# A nanobody against the ribonuclease VapC

How does a binder hold a surface that is part grease and part polar? This site on the bacterial ribonuclease VapC sets aromatic and aliphatic side chains among glutamines, an arginine and exposed backbone, so a partner has to cover the former without stranding the latter.

The target sequence: MRVLLDTSVIVPALRGQQTLWERLQDVESAYLCVPVLAELLTGALRASNPPEAIAAVRQFASRFPPVLPCDEQTAALYAEIESHLRQQGTPIPVNDLWIAAVARQHHLLLATRDAHYERIPQLQVEVW

The starting nanobody: QVQLVESGGGLVQAGGSLRLSCAASGRTYSVPAMGWFRQAPGKERESVAAINLFSGKTHYADSVKGRFTISRDNSKNTVYLQMNSLKPEDTAVYYCAAGSSPDVSSYKERAYWGQGTQVTVSS

Here is the predicted structure of the unmutated complex.
């Protein structure tokens, strides 16, 4: 399976938990996206030693294929997902909408600790 | 799947220096730490040094502290072992290893191994 990694599965791994690394042994390929990288860098800026934390995030990201951007196609998928969830009365945070849109755009399974992504149509989700 | 290829072994006089390289390929994002092990003829494989690829934290066997330095270049997916002040007892086949554990102080849990590179230190 080809996966997009959500912030919620990455942060524990950077703090020394082994679950992500064990799960990655069984995937075909893994990807990061710009909204996830933004969340990781934002967290690093709030750390007790921000330059060290930023370096760790960049070293982690450097091991993956090029970080997937948001583009016009992503925006169209974002709008579709947001409209669907608003009509259902089940909104999710804006950054999560961008992450879900990237996953749908590239036909990636979203690996996350947040089950709220399971409401999104045409998105495969695994809770890790 | 991660593949590891060592290089840089050879013959060197006691007191000399040698630099080993370990190039990783494949799904390298799945391994948070890499290390070096060695095995002399008739002896058990023993740990030498390990490095966490994200934090840069290192660990060394007591027998090599102050003489050996492990380092990384993540842009090349490569880990190095700089070996200085070499002694005849450093003679061994040196193996690069990687696994799923981020803990550098415990490097028994290595799923991937290179083929090894011979280091021979003559008196």
């Amino acid at each position: 399976m080809r996966v997009l990694l959500d912030t919620s599965v990455i942060v524990p791994a950077l703090r020394g938990q082994q679950t992500l690394w064990e799960r990655l042994q069984d995937v075909e390929s893994a990807y990061l996206c710009v909204p996830v990288l933004a969340e990781l860098l934002t967290g690093a800026l709030r750390a007790s030693n921000p330059p060290e934390a930023i370096a760790a995030v960049r070293q982690f990201a450097s091991r993956f294929p090029p970080v997937l951007p948001c583009d016009e196609q992503t925006a169209a998928l974002y709008a579709e997902i947001e409209s669907h969830l608003r009509q259902q009365g089940t909104p999710i945070p804006v950054n999560d909408l961008w992450i879900a849109a990237v996953a749908r755009q590239h036909h990636l399974l979203l690996a996350t600790r947040d089950a709220h992504y399971e409401r999104i149509p045409q998105l495969q989700v695994e809770v890790w | 799947q991660v593949q590891l290829v060592e290089s840089g072994g050879g013959l060197v006089q006691a007191g000399g220096s040698l630099r080993l390289s370990c190039a990783a390929s494949g799904r390298t994002y799945s391994v948070p730490a890499m290390g070096w092990f060695r095995q002399a003829p008739g002896k058990e494989r023993e740990s030498v040094a390990a490095i966490n690829l994200f934090s840069g934290k290192t660990h060394y066997a007591d027998s090599v502290k102050g003489r050996f330095t492990i380092s990384r270049d993540n842009s090349k997916n490569t880990v190095y072992l700089q070996m200085n002040s070499l002694k005849p007892e450093d003679t061994a086949v040196y193996y690069c290893a990687a696994g799923s554990s981020p803990d550098v102080s415990s490097y028994k849990e290595r799923a991937y191994w290179g083929q090894g590179t011979q280091v021979t230190v003559s008196s």

All structures and binding changes here are a model's predictions, not measurements. Residues are numbered sequentially along each chain, not by an antibody scheme. Each variant is built on the reference, the best design so far, and compared with it. Replacements are always in the nanobody.

1. The first variant combines P32I, L53M and P102R. Pro32 in CDR1 and Pro102 in CDR3 both rest on the target's Trp21, Pro102 also meets Gly16, and Leu53 in CDR2 grazes Gln59 and Arg63. Introduce all three and what you get is a large decline in predicted binding. No reliable pose emerges. Rigid proline rings may suit the flat indole, but no replacement is tested alone.

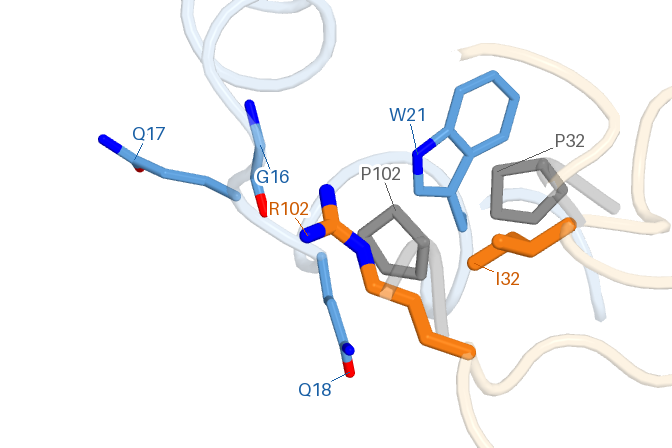
P102R and P32I near the target's Gly16, Gln18 and Trp21, with old side chains gray, new ones orange and target residues blue. Each close-up shows one of several predicted models, with close polar atoms joined by dashes; a bond that most other predictions lack is treated as absent in the text.

2. Next come R27K, Y29N and Y112T. Arg27 hydrogen-bonds to the backbone of the target's Val27, Tyr29 lies against Leu24, Ala30, Arg63 and Phe64, and Tyr112 hydrogen-bonds to Gln25. Modelled binding is severely impaired, and the nanobody cannot be placed with confidence. Losing two aromatic rings is a plausible cause.

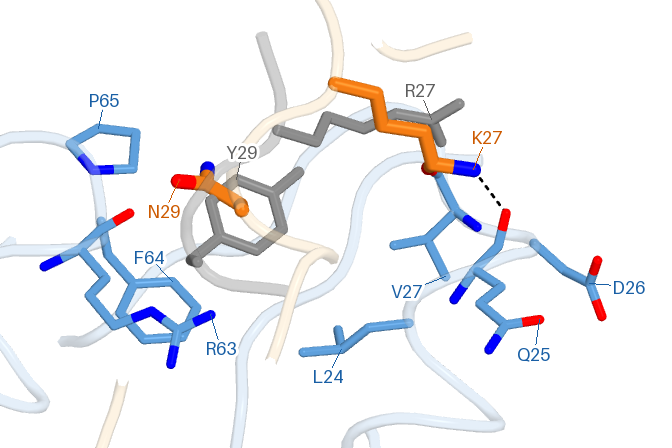
Y29N and R27K beside the target's Leu24, Val27, Arg63 and Phe64.

3. R27M and Y112Q replace the hydrogen-bond partners of the target's Val27 backbone and Gln25. This variant is predicted to bind far more loosely, with no dependable pose. Methionine's side chain cannot donate a hydrogen bond and glutamine has less reach than tyrosine, so either could be responsible.

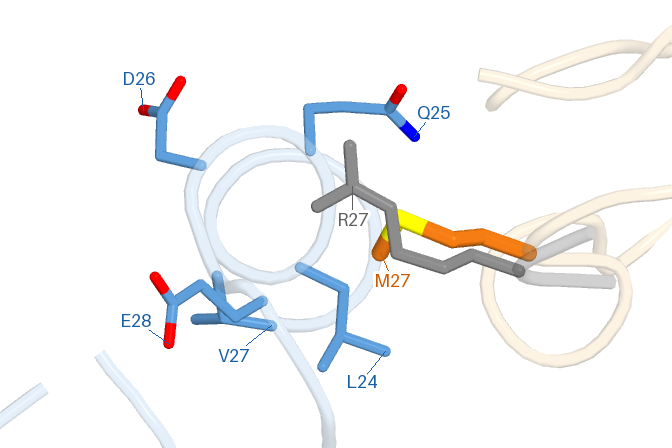
R27M beside the target's Gln25, Val27 and Glu28.

4. Y29F removes the hydroxyl from the ring lying against the target's Leu24 and Phe64, while P102F replaces the proline on Gly16 and Trp21. The computed effect on binding is strongly negative, and the pose is uncertain. P102F is the more drastic chemical change, adding bulk and freeing the backbone, but the two are not separated.

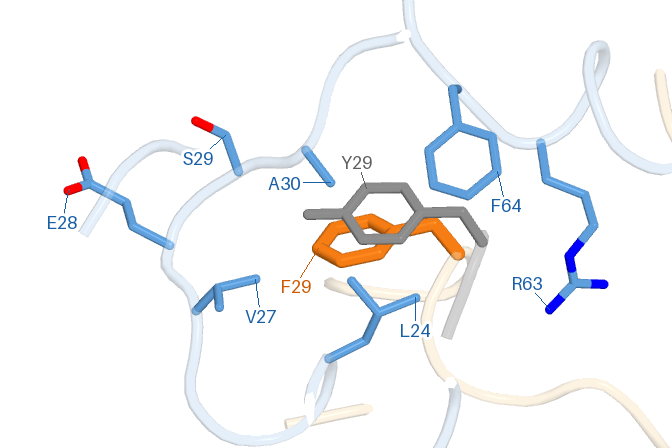
Y29F among the target's Leu24, Ala30, Arg63 and Phe64.

5. The nanobody's Ser30 touches the target's Leu24 and hydrogen-bonds through its backbone to Gln25. Introduce S30G alone and predicted binding falls steeply. No trustworthy complex is found. Glycine keeps the backbone groups, so the cost may lie in the missing side chain or a floppier CDR1.

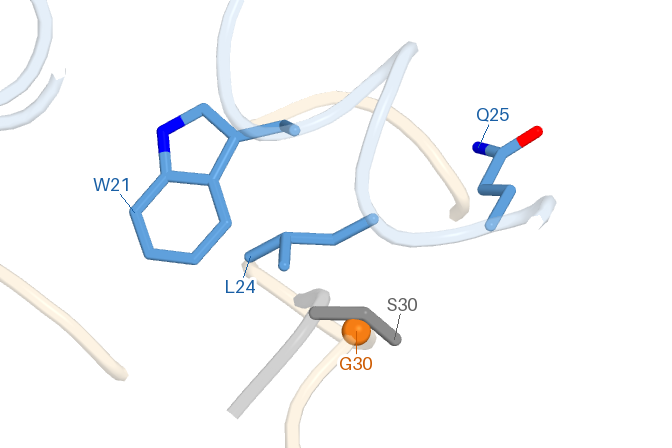
S30G near the target's Trp21, Leu24 and Gln25.

6. S30E puts a longer, charged side chain in the same spot by the target's Leu24 and Gln25. Predicted binding is badly impaired, again without a settled pose. A carboxylate is probably hard to accommodate beside a leucine.

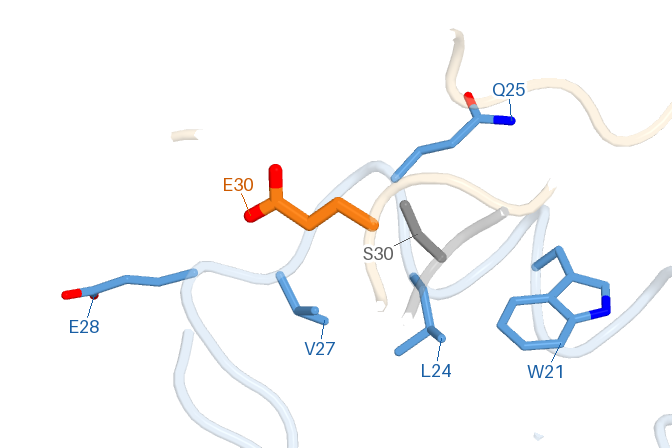
S30E near the target's Leu24, Gln25 and Glu28.

7. S30T adds a methyl group beside the target's Leu24, and P102G removes the ring touching Gly16 and Trp21. The pair is expected to bind much more loosely, and its placement is unresolved. Crowding in CDR1 or added flexibility in CDR3 could each explain this.

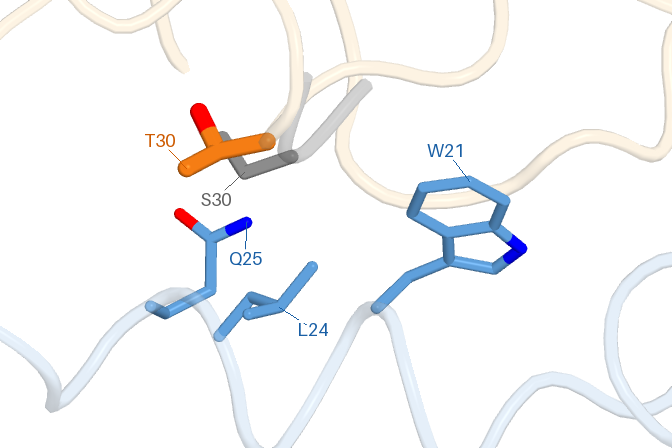
S30T near the target's Trp21, Leu24 and Gln25.

8. P32A trims the proline on the target's Trp21, and Y112M removes the hydroxyl that bonds to Gln25. The effect on modelled binding is sharply negative. With no credible pose to inspect, the loss of those two contacts is only a likely explanation.

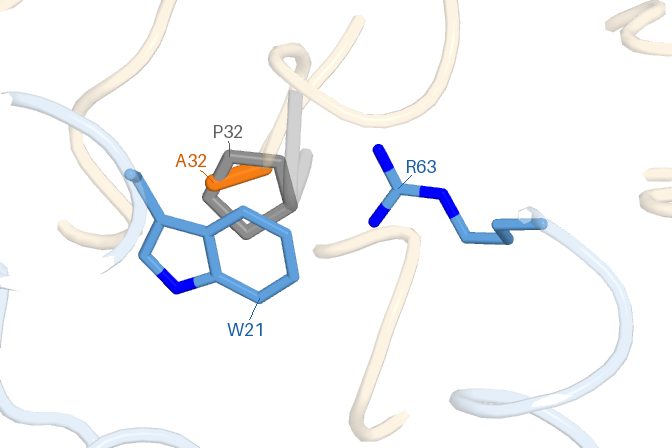
P32A with the target's Trp21 and Arg63.

9. This variant carries S30V, F54M and S100L. Ser30 meets the target's Leu24 and Gln25, Phe54 in CDR2 nestles among Trp21, Gln59, Phe60 and Arg63, and Ser100 in CDR3 touches Trp21 and hydrogen-bonds to Gln18. Introduce these and computed binding declines. The pose is again doubtful. Two hydroxyls and an aromatic ring disappear together, so the cause is open.

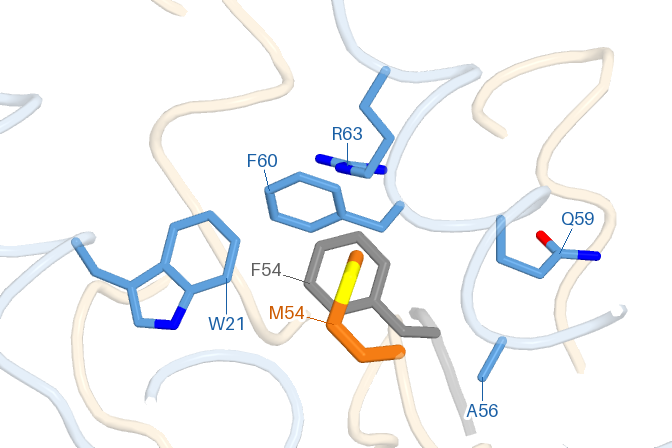
F54M among the target's Trp21, Gln59, Phe60 and Arg63.

10. F54I changes only the ring among the target's Trp21, Gln59, Phe60 and Arg63. Predicted binding is improved, and this becomes the reference. Ile54 keeps Trp21, Phe60 and Arg63 and trades Gln59 for Ala56, suggesting that a compact, branched side chain fits this hollow better. Elsewhere, the nanobody's Tyr29 leaves Ala30 and gains a hydrogen bond to the Val27 backbone, while its framework Asn74 loses one to Arg63.

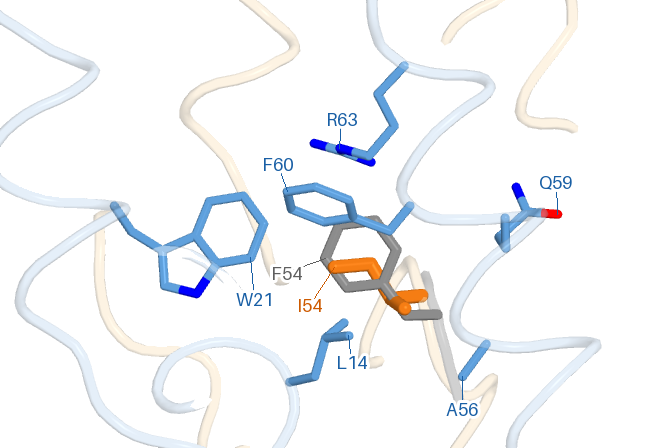
F54I among the target's Trp21, Ala56, Phe60 and Arg63.

11. S30G returns on the Ile54 background, where Ser30 leans on the target's Leu24 and Gln25. The variant is predicted to bind more loosely. Gly30 makes a backbone hydrogen bond to Gln25 but gives up the packing, and the nanobody's Arg27 loses its bond to the Gln25 backbone. Ser100 and Tyr112 gain contacts with Gln25, apparently too little to make up for the missing serine.

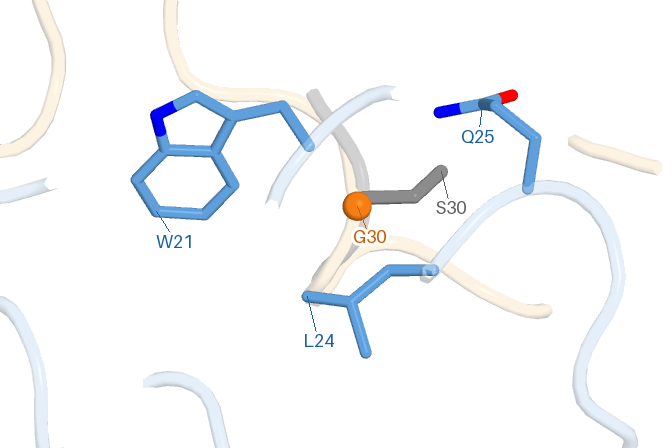
S30G on the Ile54 background, near the target's Trp21, Leu24 and Gln25.

12. R27M is now paired with G99E. Arg27 bonds to the backbone of the target's Gln25 and Val27, while Gly99 in CDR3 only brushes Gln25. The predicted effect is heavily negative, and no convincing pose is found. Both variants with Met27 fare poorly, consistent with a need for a donor there, though glutamate may also crowd CDR3.

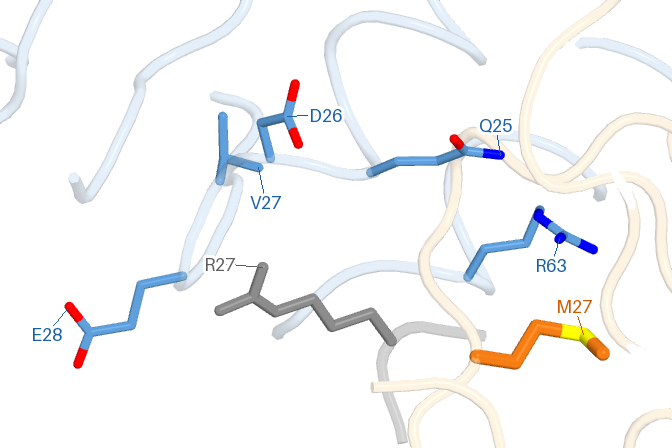
R27M laid onto the earlier design's pose, near the target's Gln25, Val27 and Glu28.

13. R27K, V31I and S100T are all conservative replacements. Arg27 bonds to the target's Gln25 and Val27 backbone, Val31 bonds through its own backbone to Arg63, and Ser100 bonds to Gln18 while touching Trp21 and Glu22. Introduce them and what you get is better modelled binding, so all three carry forward. Those contacts persist, Thr100 also reaches Gln25, and the nanobody's Ser30 and Tyr112 gain hydrogen bonds to it. Tyr29 loses a bond to the Glu28 backbone, and Leu53 slips off Arg63. Fuller engagement of Gln25 may explain the gain, which belongs to the trio as a whole.

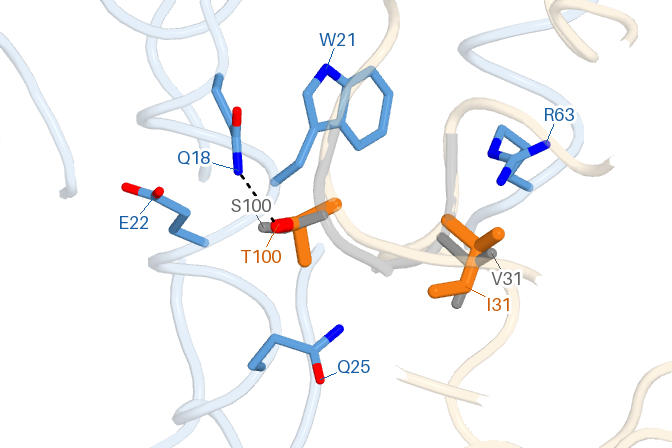
S100T and V31I with the target's Gln18, Trp21, Gln25 and Arg63.

14. Y29F is combined with S101D. Tyr29 contacts the target's Leu24, Arg63 and Phe64 and bonds to the Val27 backbone, while Ser101 in CDR3 scarcely reaches Gln18. Computed binding is improved, and both replacements join the reference. Phe29 exchanges the hydrogen bond for packing against Val27, and Asp101 settles against Gln18. The nanobody's Ser30 adds a backbone bond to Gln25, Leu53 regains Arg63, and Asn74 touches Gln59. The hydroxyl at 29 looks dispensable, which casts suspicion on P102F in variant 4.

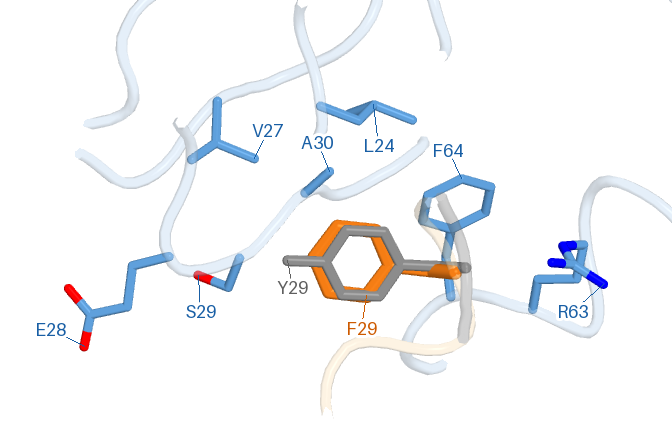
Y29F among the target's Leu24, Val27, Arg63 and Phe64.

15. Now come K27L, I54F and E109S. Lys27 bonds to the target's Gln25 and Val27 backbone, Ile54 sits among Trp21, Ala56, Phe60 and Arg63, and Glu109 in CDR3 has no lasting contact. This variant is predicted to bind far more loosely. Leu27 only skims the surface, Phe54 swaps Ala56 for Gln59, Ser109 stays clear, and Asn74 loses Gln59. The lost hydrogen bonds and the reversal of F54I probably both contribute.

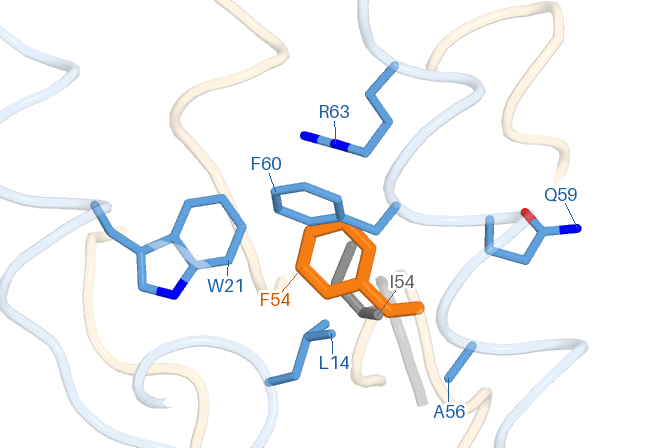
I54F among the target's Trp21, Ala56, Gln59, Phe60 and Arg63.

The best design is variant 14, carrying R27K, Y29F, V31I, F54I, S100T and S101D. Its interface is modelled with confidence, and its predicted binding is far better than that of the starting nanobody.

Its sequence: QVQLVESGGGLVQAGGSLRLSCAASGKTFSIPAMGWFRQAPGKERESVAAINLISGKTHYADSVKGRFTISRDNSKNTVYLQMNSLKPEDTAVYYCAAGTDPDVSSYKERAYWGQGTQVTVSS

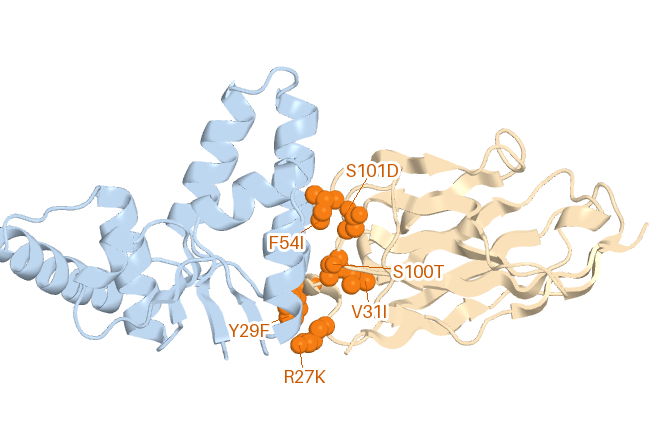
The final complex, with the target pale blue, the nanobody pale orange and side chains that differ from the start as orange spheres.

So what does VapC want? The predictions favor nonpolar cover for its helical face: an aromatic ring at nanobody position 29 against the target's Leu24 and Phe64, isoleucine at 54 between Trp21 and Phe60, and prolines retained at 32 and 102 on Trp21. Around these they favor well-placed polar groups: lysine or arginine at 27 for the target's exposed backbone, Ser30 and Tyr112 for Gln25, and Thr100 and Asp101 by Gln18. The backbone of nanobody residues 28 and 31 holds the target's Arg63.

The clearest things to avoid, from single replacements, are glycine or glutamate at 30 and phenylalanine in place of isoleucine at 54. On the weaker evidence of combined replacements, the predictions also disfavor a nonpolar side chain at 27 and the loss of either proline or of Tyr112.